Interviewer: The target is a bacterial HPt domain-containing protein.

Its sequence is: MSEGNELIDMEEILEIMDNDLELINECFQDFMNEYPQMLKNIQNAILSGDAKGLDSHAHKLKGSLRYLAASKTADIASKLEYKGKTGELEGTESILETLSESCEKLKVFMNAYKS

The starting minibinder is: MSEEELYNEEDYRRIIEFIREHMDYDDFLMMHRIVQRLIERAEEAIESGKSPESIFRYFRKIIRILMRNEEFREIFLEFLEEFEEEME

In silico complex, binder last:
């Protein structure tokens, strides 16, 4: 059984997307194609000490995850967003590692869902 | 009230135009992807002559998705209010 099942609330995503399974699959594909660059943008902001960039990029990833009903992963992105808002970048690399692992689990789930 | 005269094909196209002009695509936000897909389906339904009820269902889906975003919701509600005033 895929661990990603706990990372996406399928009842909520069906409500968001009006029970449109084709739309859900298309959105899963879009997320799988785009999240690596979103994570790279966050990483670059952390490495350069760019708190405003961290805030902005983490906010965008969080929003996407919320529309996919992936609230646990979105909460991890929210921690990075908060760090960007406060300018306290200590510990952000560890949080990013956790976020990246959670996104990889989402990808595994999304690939299994499509099959 | 004359509801069957409130929304014709031209009105739906005007709503789509507004959404496209005001939805920022500077990155891949999932709201934009969902709405873009639904707009494409609505446009295909209009072009293929689908029933008004079928076309309206796509717009209800689009509106519901947009209303989940508090910032866009305010802009869109103002547009709809002005749009409906023009249709009186």
């Amino acid at each position: 059984m895929s661990e990603g099942n706990e990372l996406i609330d399928m009842e909520e995503i069906l409500e968001i997307m009006d029970n449109d399974l084709e739309l859900i699959n298309e959105c899963f594909q879009d997320f799988m194609n785009e999240y690596p660059q979103m994570l790279k943008n966050i990483q670059n902001a952390i490495l350069s000490g760019d708190a405003k960039g961290l805030d902005s990029h983490a906010h965008k990833l969080k929003g996407s995850l919320r529309y996919l009903a992936a609230s646990k992963t979105a909460d991890i992105a929210s921690k990075l967003e908060y760090k960007g808002k406060t300018g306290e970048l200590e510990g952000t690399e560890s949080i990013l590692e956790t976020l990246s692992e959670s996104c990889e689990k989402l990808k595994v789930f999304m690939n299994a869902y499509k099959s | 009230m004359s509801e069957e005269e409130l929304y014709n094909e031209e009105d739906y196209r005007r709503i789509i135009e507004f959404i496209r002009e005001h939805m920022d695509y500077d990155d891949f936000l999932m709201m934009h992807r969902i709405v873009q897909r639904l707009i494409e389906r609505a446009e295909e339904a209009i072009e293929s002559g689908k029933s008004p009820e079928s076309i309206f269902r796509y717009f209800r889906k689009i509106i519901r998705i947009l209303m989940r975003n508090e910032e866009f919701r305010e802009i869109f509600l103002e547009f709809l209010e002005e749009f409906e005033e023009e249709m009186e």

All structures and binding effects here are computed estimates, untested by experiment.

What happens with L to G at binder position 29 and R to W at position 41?

Designer: Predicted binding is essentially unchanged, so the starting design remains the parent sequence. Binder G29 only grazes target K60, which L29 rested against, and W41 gives up a salt bridge to target D20. The binder shifts, bringing its M31 against target M17 and C27, which may compensate.

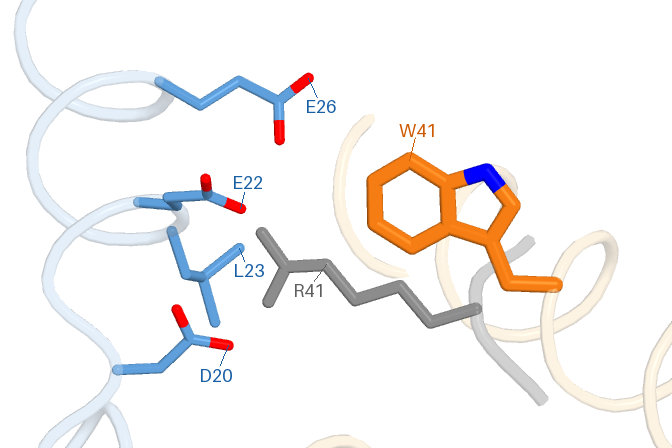
R to W at binder position 41 near target D20 and E26, with the old side chain gray, the new one orange and target residues blue. Each close-up shows one of several predicted models, with close polar atoms joined by dashes; only those that persist from model to model count as bonds in the text.

Interviewer: What about N to H at position 69?

Designer: That is predicted to weaken binding. The binder's loop residue N69 only brushes target Y67, and the candidate has no reliable docking arrangement, so contacts don't explain the loss.

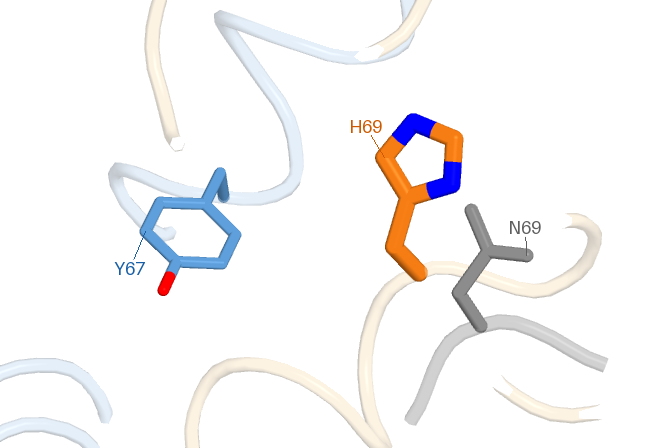
N to H at binder position 69, beside target Y67.

Interviewer: And M to V at position 31, R to K at 33 and R to A at 64?

Designer: This candidate underperforms in silico and cannot be placed with confidence. In the parent, M31 lies against target Y67, R33 pairs with target D30, and R64 skims target E15. Shorter side chains may not reach these partners.

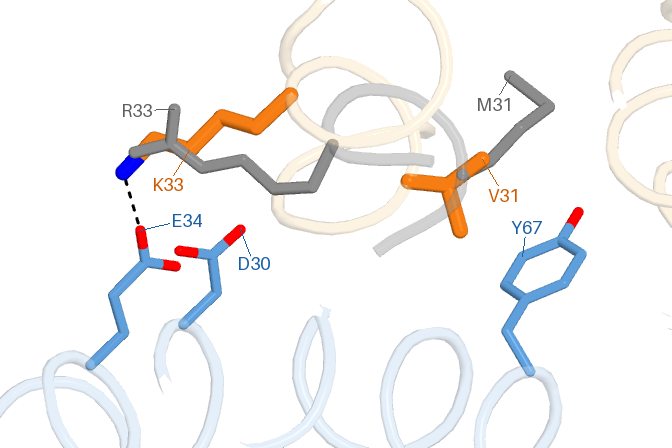
R to K at binder position 33 and M to V at 31, with target D30, E34 and Y67.

Interviewer: How does K to H at position 61 fare?

Designer: It is predicted to strengthen binding and enters the parent sequence. This residue in the binder's third helix trades a salt bridge with target D18 for a hydrogen bond to the backbone of target I16, while nestling against M17 and D18. A compact ring seems to suit this surface better than flexible lysine.

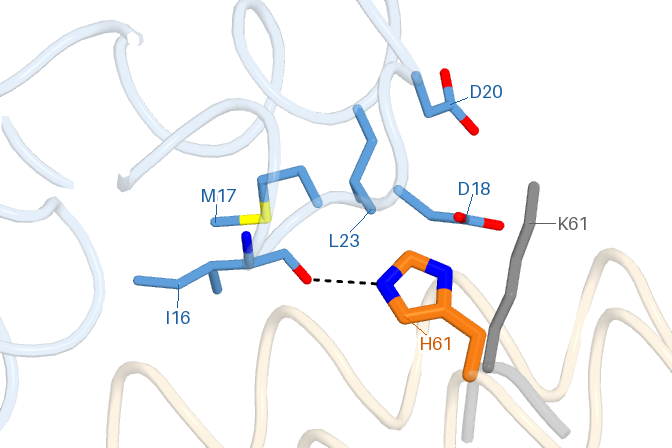
K to H at binder position 61, with target I16, M17 and D18.

Interviewer: What of M to Q at position 30, R to Y at 41 and R to D at 68?

Designer: They are predicted to destabilize the complex severely, leaving its geometry uncertain. Polar glutamine replaces a methionine seated among target C27, F31, Y67 and L68, probably a poor match. Both arginines also had acidic partners, and binder D68 might repel target E12.

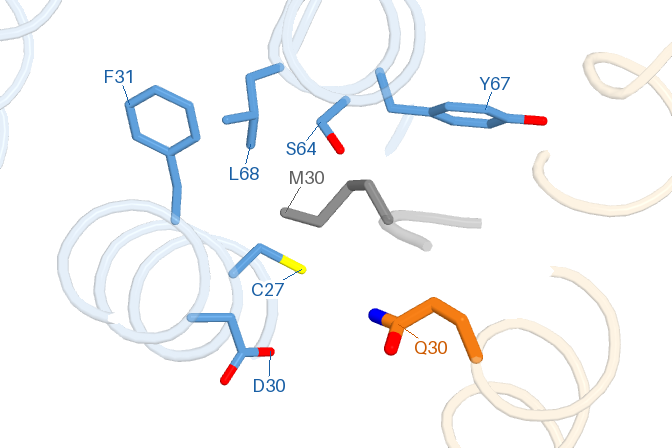
M to Q at binder position 30, overlaid on the parent's pose, with target C27, F31, Y67 and L68.

Interviewer: And F to H at position 28 with R to M at 68?

Designer: The pair outperforms in silico and is carried forward. Binder M68 loses the salt bridge to target E12 but stays against Y67, whose ring suits a nonpolar neighbor. Binder position 28 has no consistent contact before or after, while binder R33 gains a salt bridge to target E26. Either change could be responsible.

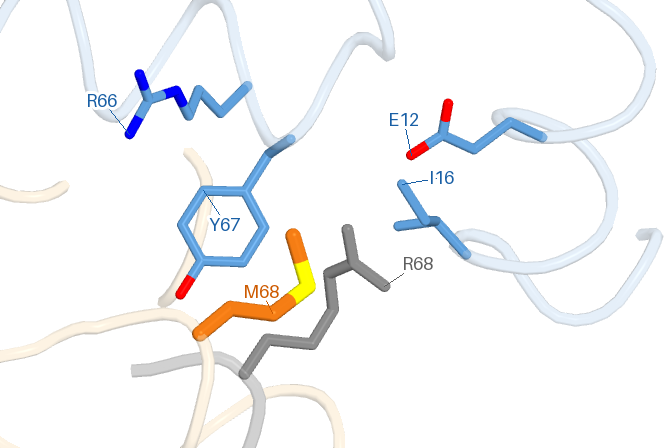
R to M at binder position 68, with target E12, I16 and Y67.

Interviewer: What follows from R to Y at position 33, I to L at 34 and R to H at 41?

Designer: Predicted binding weakens sharply, with no dependable pose. In the parent's second helix, R33 pairs with target E26 and D30, and R41 with target D18 and D20. Removing both charges plausibly hurts, and leucine may fit differently against target M17, L23 and Y67.

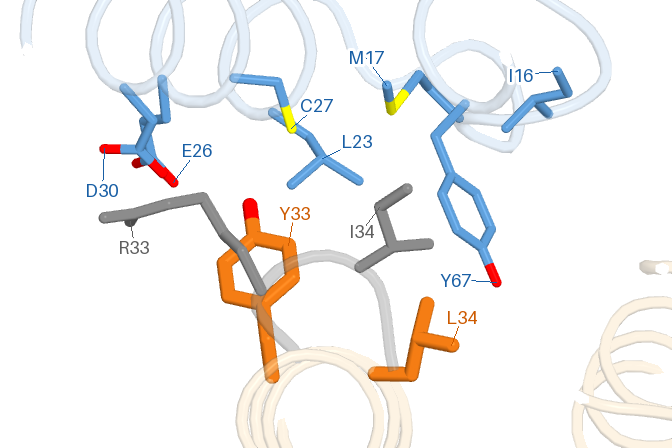
R to Y at binder position 33 and I to L at 34, overlaid on the parent's pose, with target M17, E26 and D30.

Interviewer: How about I to F at position 34, R to I at 37 and R to H at 64?

Designer: These are predicted to be very damaging, and the binder's placement is unresolved. The parent's R37 pairs with target D20 and E26, and its R64 with target E15. Those attractions probably vanish, and phenylalanine may crowd the space isoleucine filled.

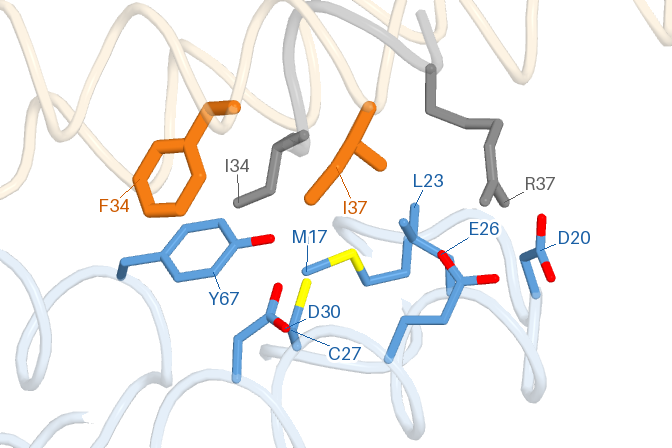
I to F at binder position 34 and R to I at 37, with target M17, D20, L23 and E26.

Interviewer: And E to L at position 4, M to I at 30 and R to K at 41?

Designer: Together they are predicted to stabilize the complex, giving a new parent sequence. Binder I30 stays in the hydrophobic patch, gaining target F31 and leaving Y67. Binder K41 preserves the salt bridges to target D18 and D20, and position 4 makes no lasting contact. Isoleucine's fit may help, though it isn't isolated.

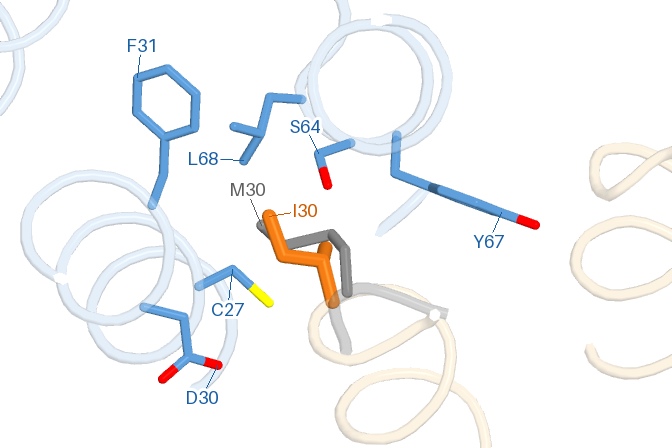
M to I at binder position 30, with target C27, F31, Y67 and L68.

Interviewer: What do L to V at position 29, H to Y at 61 and N to S at 69 do?

Designer: The combination is predicted to be advantageous and becomes the parent sequence. Binder Y61 exchanges histidine's hydrogen bonds to the target backbone for packing against target E15 and I16. Binder V29 still meets target E34, while S69 loses a backbone hydrogen bond to target Y67. The benefit may partly lie in a binder loop, where D26 now hydrogen-bonds to target Y67, and H28 to the backbone of target K60.

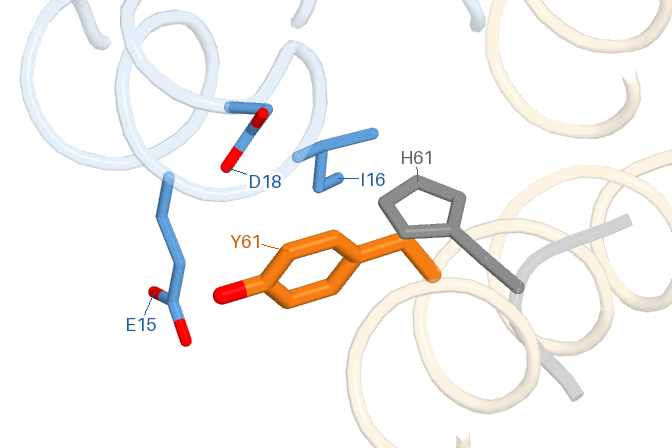
H to Y at binder position 61, with target E15, I16 and D18.

Interviewer: What about Y to H at position 61 with I to A at 65?

Designer: This underperforms in silico. Binder H61 regains a hydrogen bond to the backbone of target E15, but A65 lacks isoleucine's packing against target I16 and Y67. The hydrogen bonds from binder D26 and H28 also disappear. Either loss could matter.

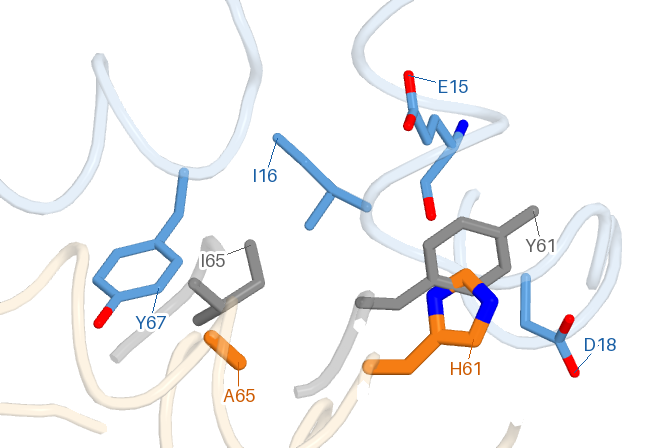
Y to H at binder position 61 and I to A at 65, with target E15, I16 and Y67.

Interviewer: And R to A at position 33, Y to E at 61 and E to K at 70?

Designer: Much weaker binding is predicted, without a trustworthy pose. Alanine cannot pair with target E26 and D30. Binder E61 would approach target E15, and K70 would face target K62 and R66, the glutamate's former partners, so repulsion is plausible at both sites.

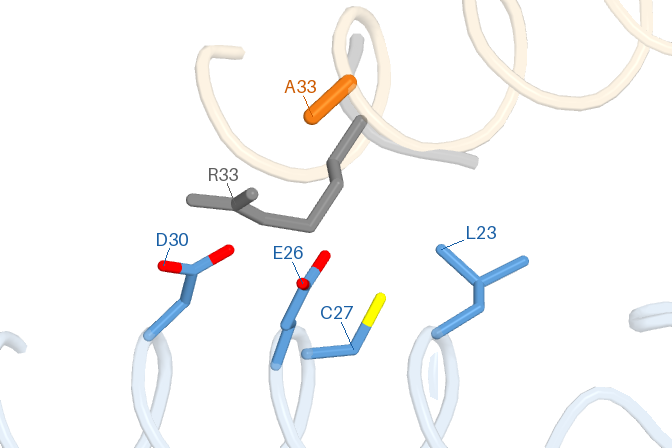
R to A at binder position 33, overlaid on the parent's pose, with target E26 and D30.

Interviewer: How do F to R at position 56 and I to A at 65 fare?

Designer: They are predicted to destabilize the complex. Binder A65 scarcely reaches target I16 and Y67, again suggesting that nonpolar bulk matters there. Position 56 has no persistent target contact, though arginine might disturb the binder's own fold.

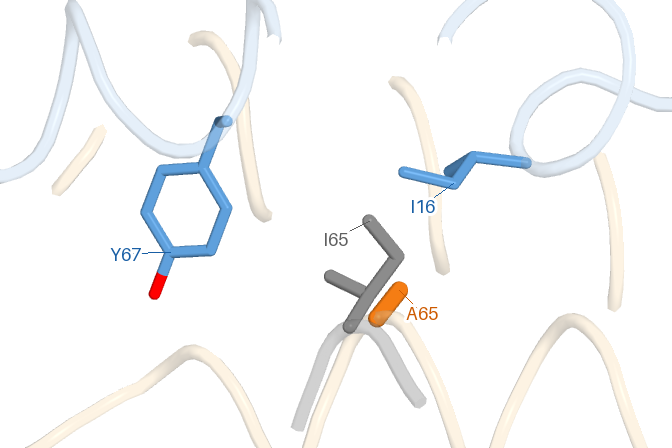
I to A at binder position 65, with target I16 and Y67.

Interviewer: What of Y to E at position 25, Y to H at 61 and E to D at 70?

Designer: Binding is predicted to weaken. Binder H61 hydrogen-bonds to the target backbone again, but the shorter D70 loses salt bridges to target K62 and R66, and binder H28 leaves target K60. Position 25 has no regular partner. No single cause is established.

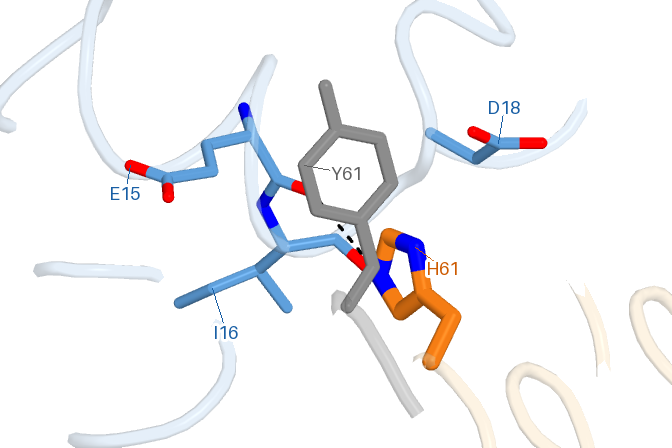
Y to H at binder position 61, with target E15, I16 and D18.

Interviewer: And M to R at position 31, R to D at 60 and Y to H at 61?

Designer: That set is predicted to be damaging. Binder R31 still lies against target Y67, and position 60 stays out of regular contact. Histidine again replaces tyrosine's packing on target E15 and I16 with backbone hydrogen bonds. The pattern suggests tyrosine is preferable, although other changes always accompany the swap.

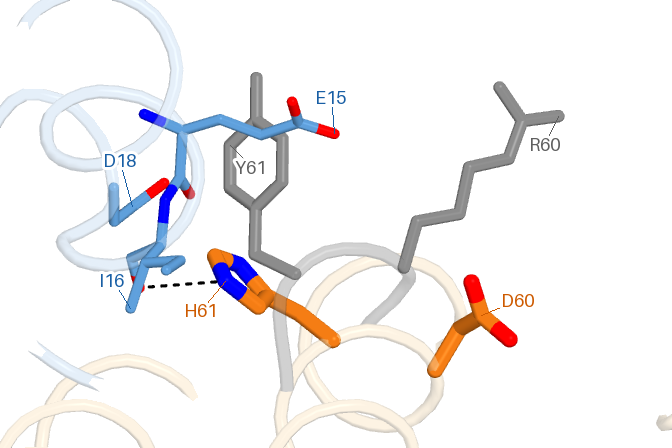
Y to H at binder position 61 and R to D at 60, with target E15, I16 and D18.

Interviewer: What happens with M to I at position 31, Y to V at 61 and R to F at 64?

Designer: The candidate underperforms badly in silico. Binder I31 keeps target Y67, and V61 and F64 both touch target I16. However, valine misses target E15, and phenylalanine cannot replace arginine's salt bridges to target E12 and E15. Nonpolar contact alone seems insufficient at this acidic edge.

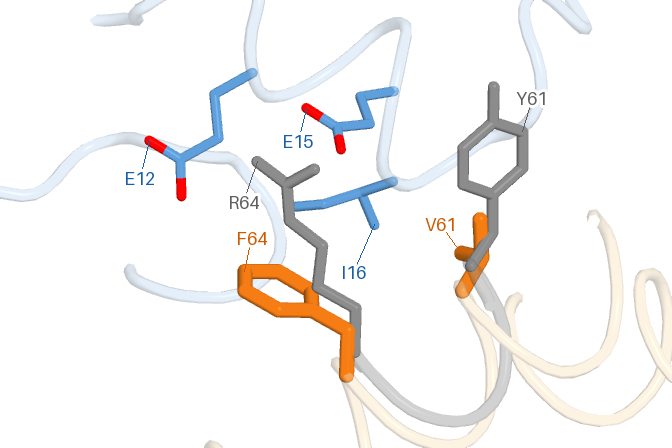
R to F at binder position 64 and Y to V at 61, with target E12, E15 and I16.

Interviewer: How about E to D at position 70 and E to Q at 88?

Designer: They are predicted to be tolerated, with no clear gain, so the parent sequence stays. Binder D70 keeps target H59 and the salt bridge to K62, losing the one to R66, while position 88 has no stable contact. The link to target R66 therefore looks dispensable.

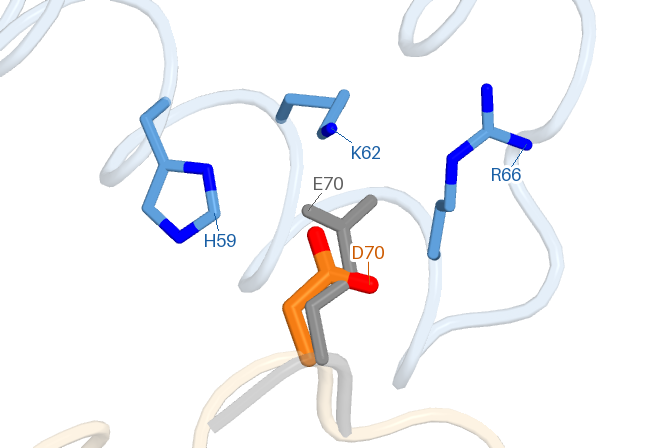
E to D at binder position 70, with target H59, K62 and R66.

Interviewer: And I to L at position 30, R to E at 37 and L to N at 38?

Designer: The complex is predicted to be greatly destabilized, and no convincing arrangement emerges. Binder E37 would put a negative charge beside target E26, arginine's former partner. Leucine may also fit less well against target F31 and L68, whereas binder L38 had little contact to lose.

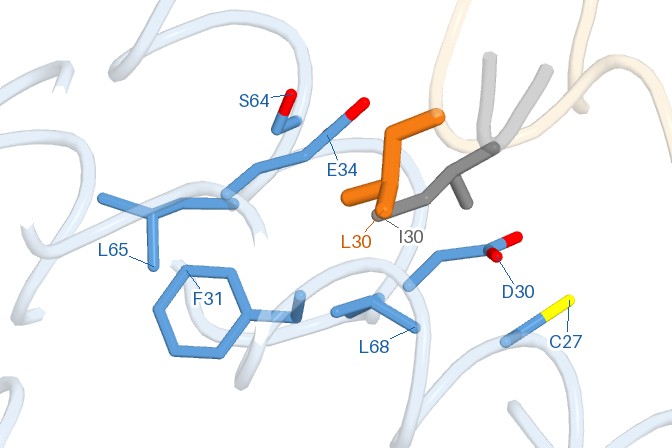
I to L at binder position 30, overlaid on the parent's pose, with target C27, F31 and L68.

Interviewer: What about H to D at position 28, V to Y at 29 and R to V at 64?

Designer: These are predicted to weaken binding substantially. Binder D28 touches target Y67 but loses histidine's hold on K60, G63 and S64. Binder V64 forfeits the salt bridges to target E12 and E15. Binder Y29 spreads across target D30, E34 and M38, apparently without compensating.

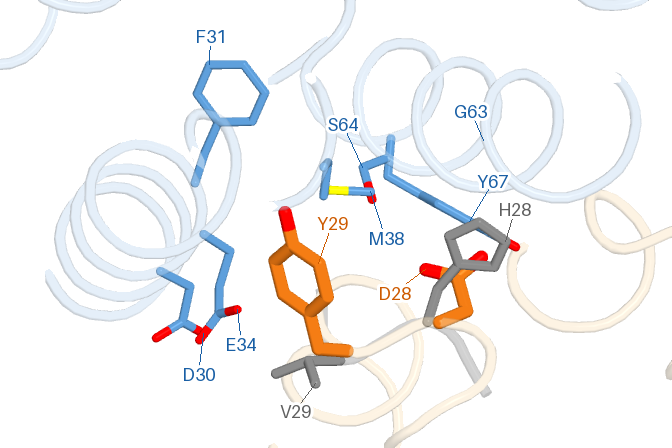
H to D at binder position 28 and V to Y at 29, with target D30, E34, M38 and Y67.

Interviewer: Which design comes out best overall?

Designer: The parent sequence carrying L4, H28, V29, I30, K41, Y61, M68 and S69. It far outperforms the starting design in silico, with a confidently modeled interface.

Its sequence is: MSELELYNEEDYRRIIEFIREHMDYDDHVIMHRIVQRLIEKAEEAIESGKSPESIFRYFRYIIRILMMSEEFREIFLEFLEEFEEEME

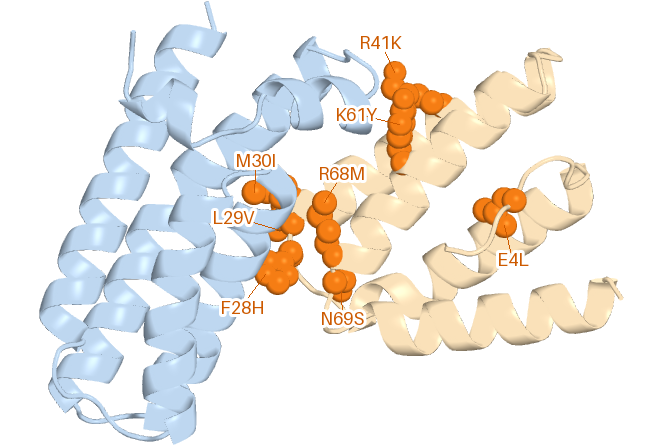
The whole final complex, with the target pale blue, the binder pale orange and side chains that differ from the start as orange spheres.

Interviewer: What does this target want from a binder?

Designer: The predictions favor a nonpolar center: binder I30 against target C27, F31 and L68, binder I34 against target M17, and binder M31, I65 and M68 around target Y67.

Around it, they favor positive side chains at binder positions 33, 37, 41 and 64, facing target E12, E15, D18, D20, E26 and D30, and an acid at binder position 70 for target K62. Rings appear to suit two more binder sites: histidine at 28 beside target K60, and tyrosine at 61 over target E15 and I16.

They disfavor stripping or reversing those charges, making binder position 30 polar, and shrinking position 65 to alanine. Most changes come in groups, so this overall pattern is better supported than any single residue's role.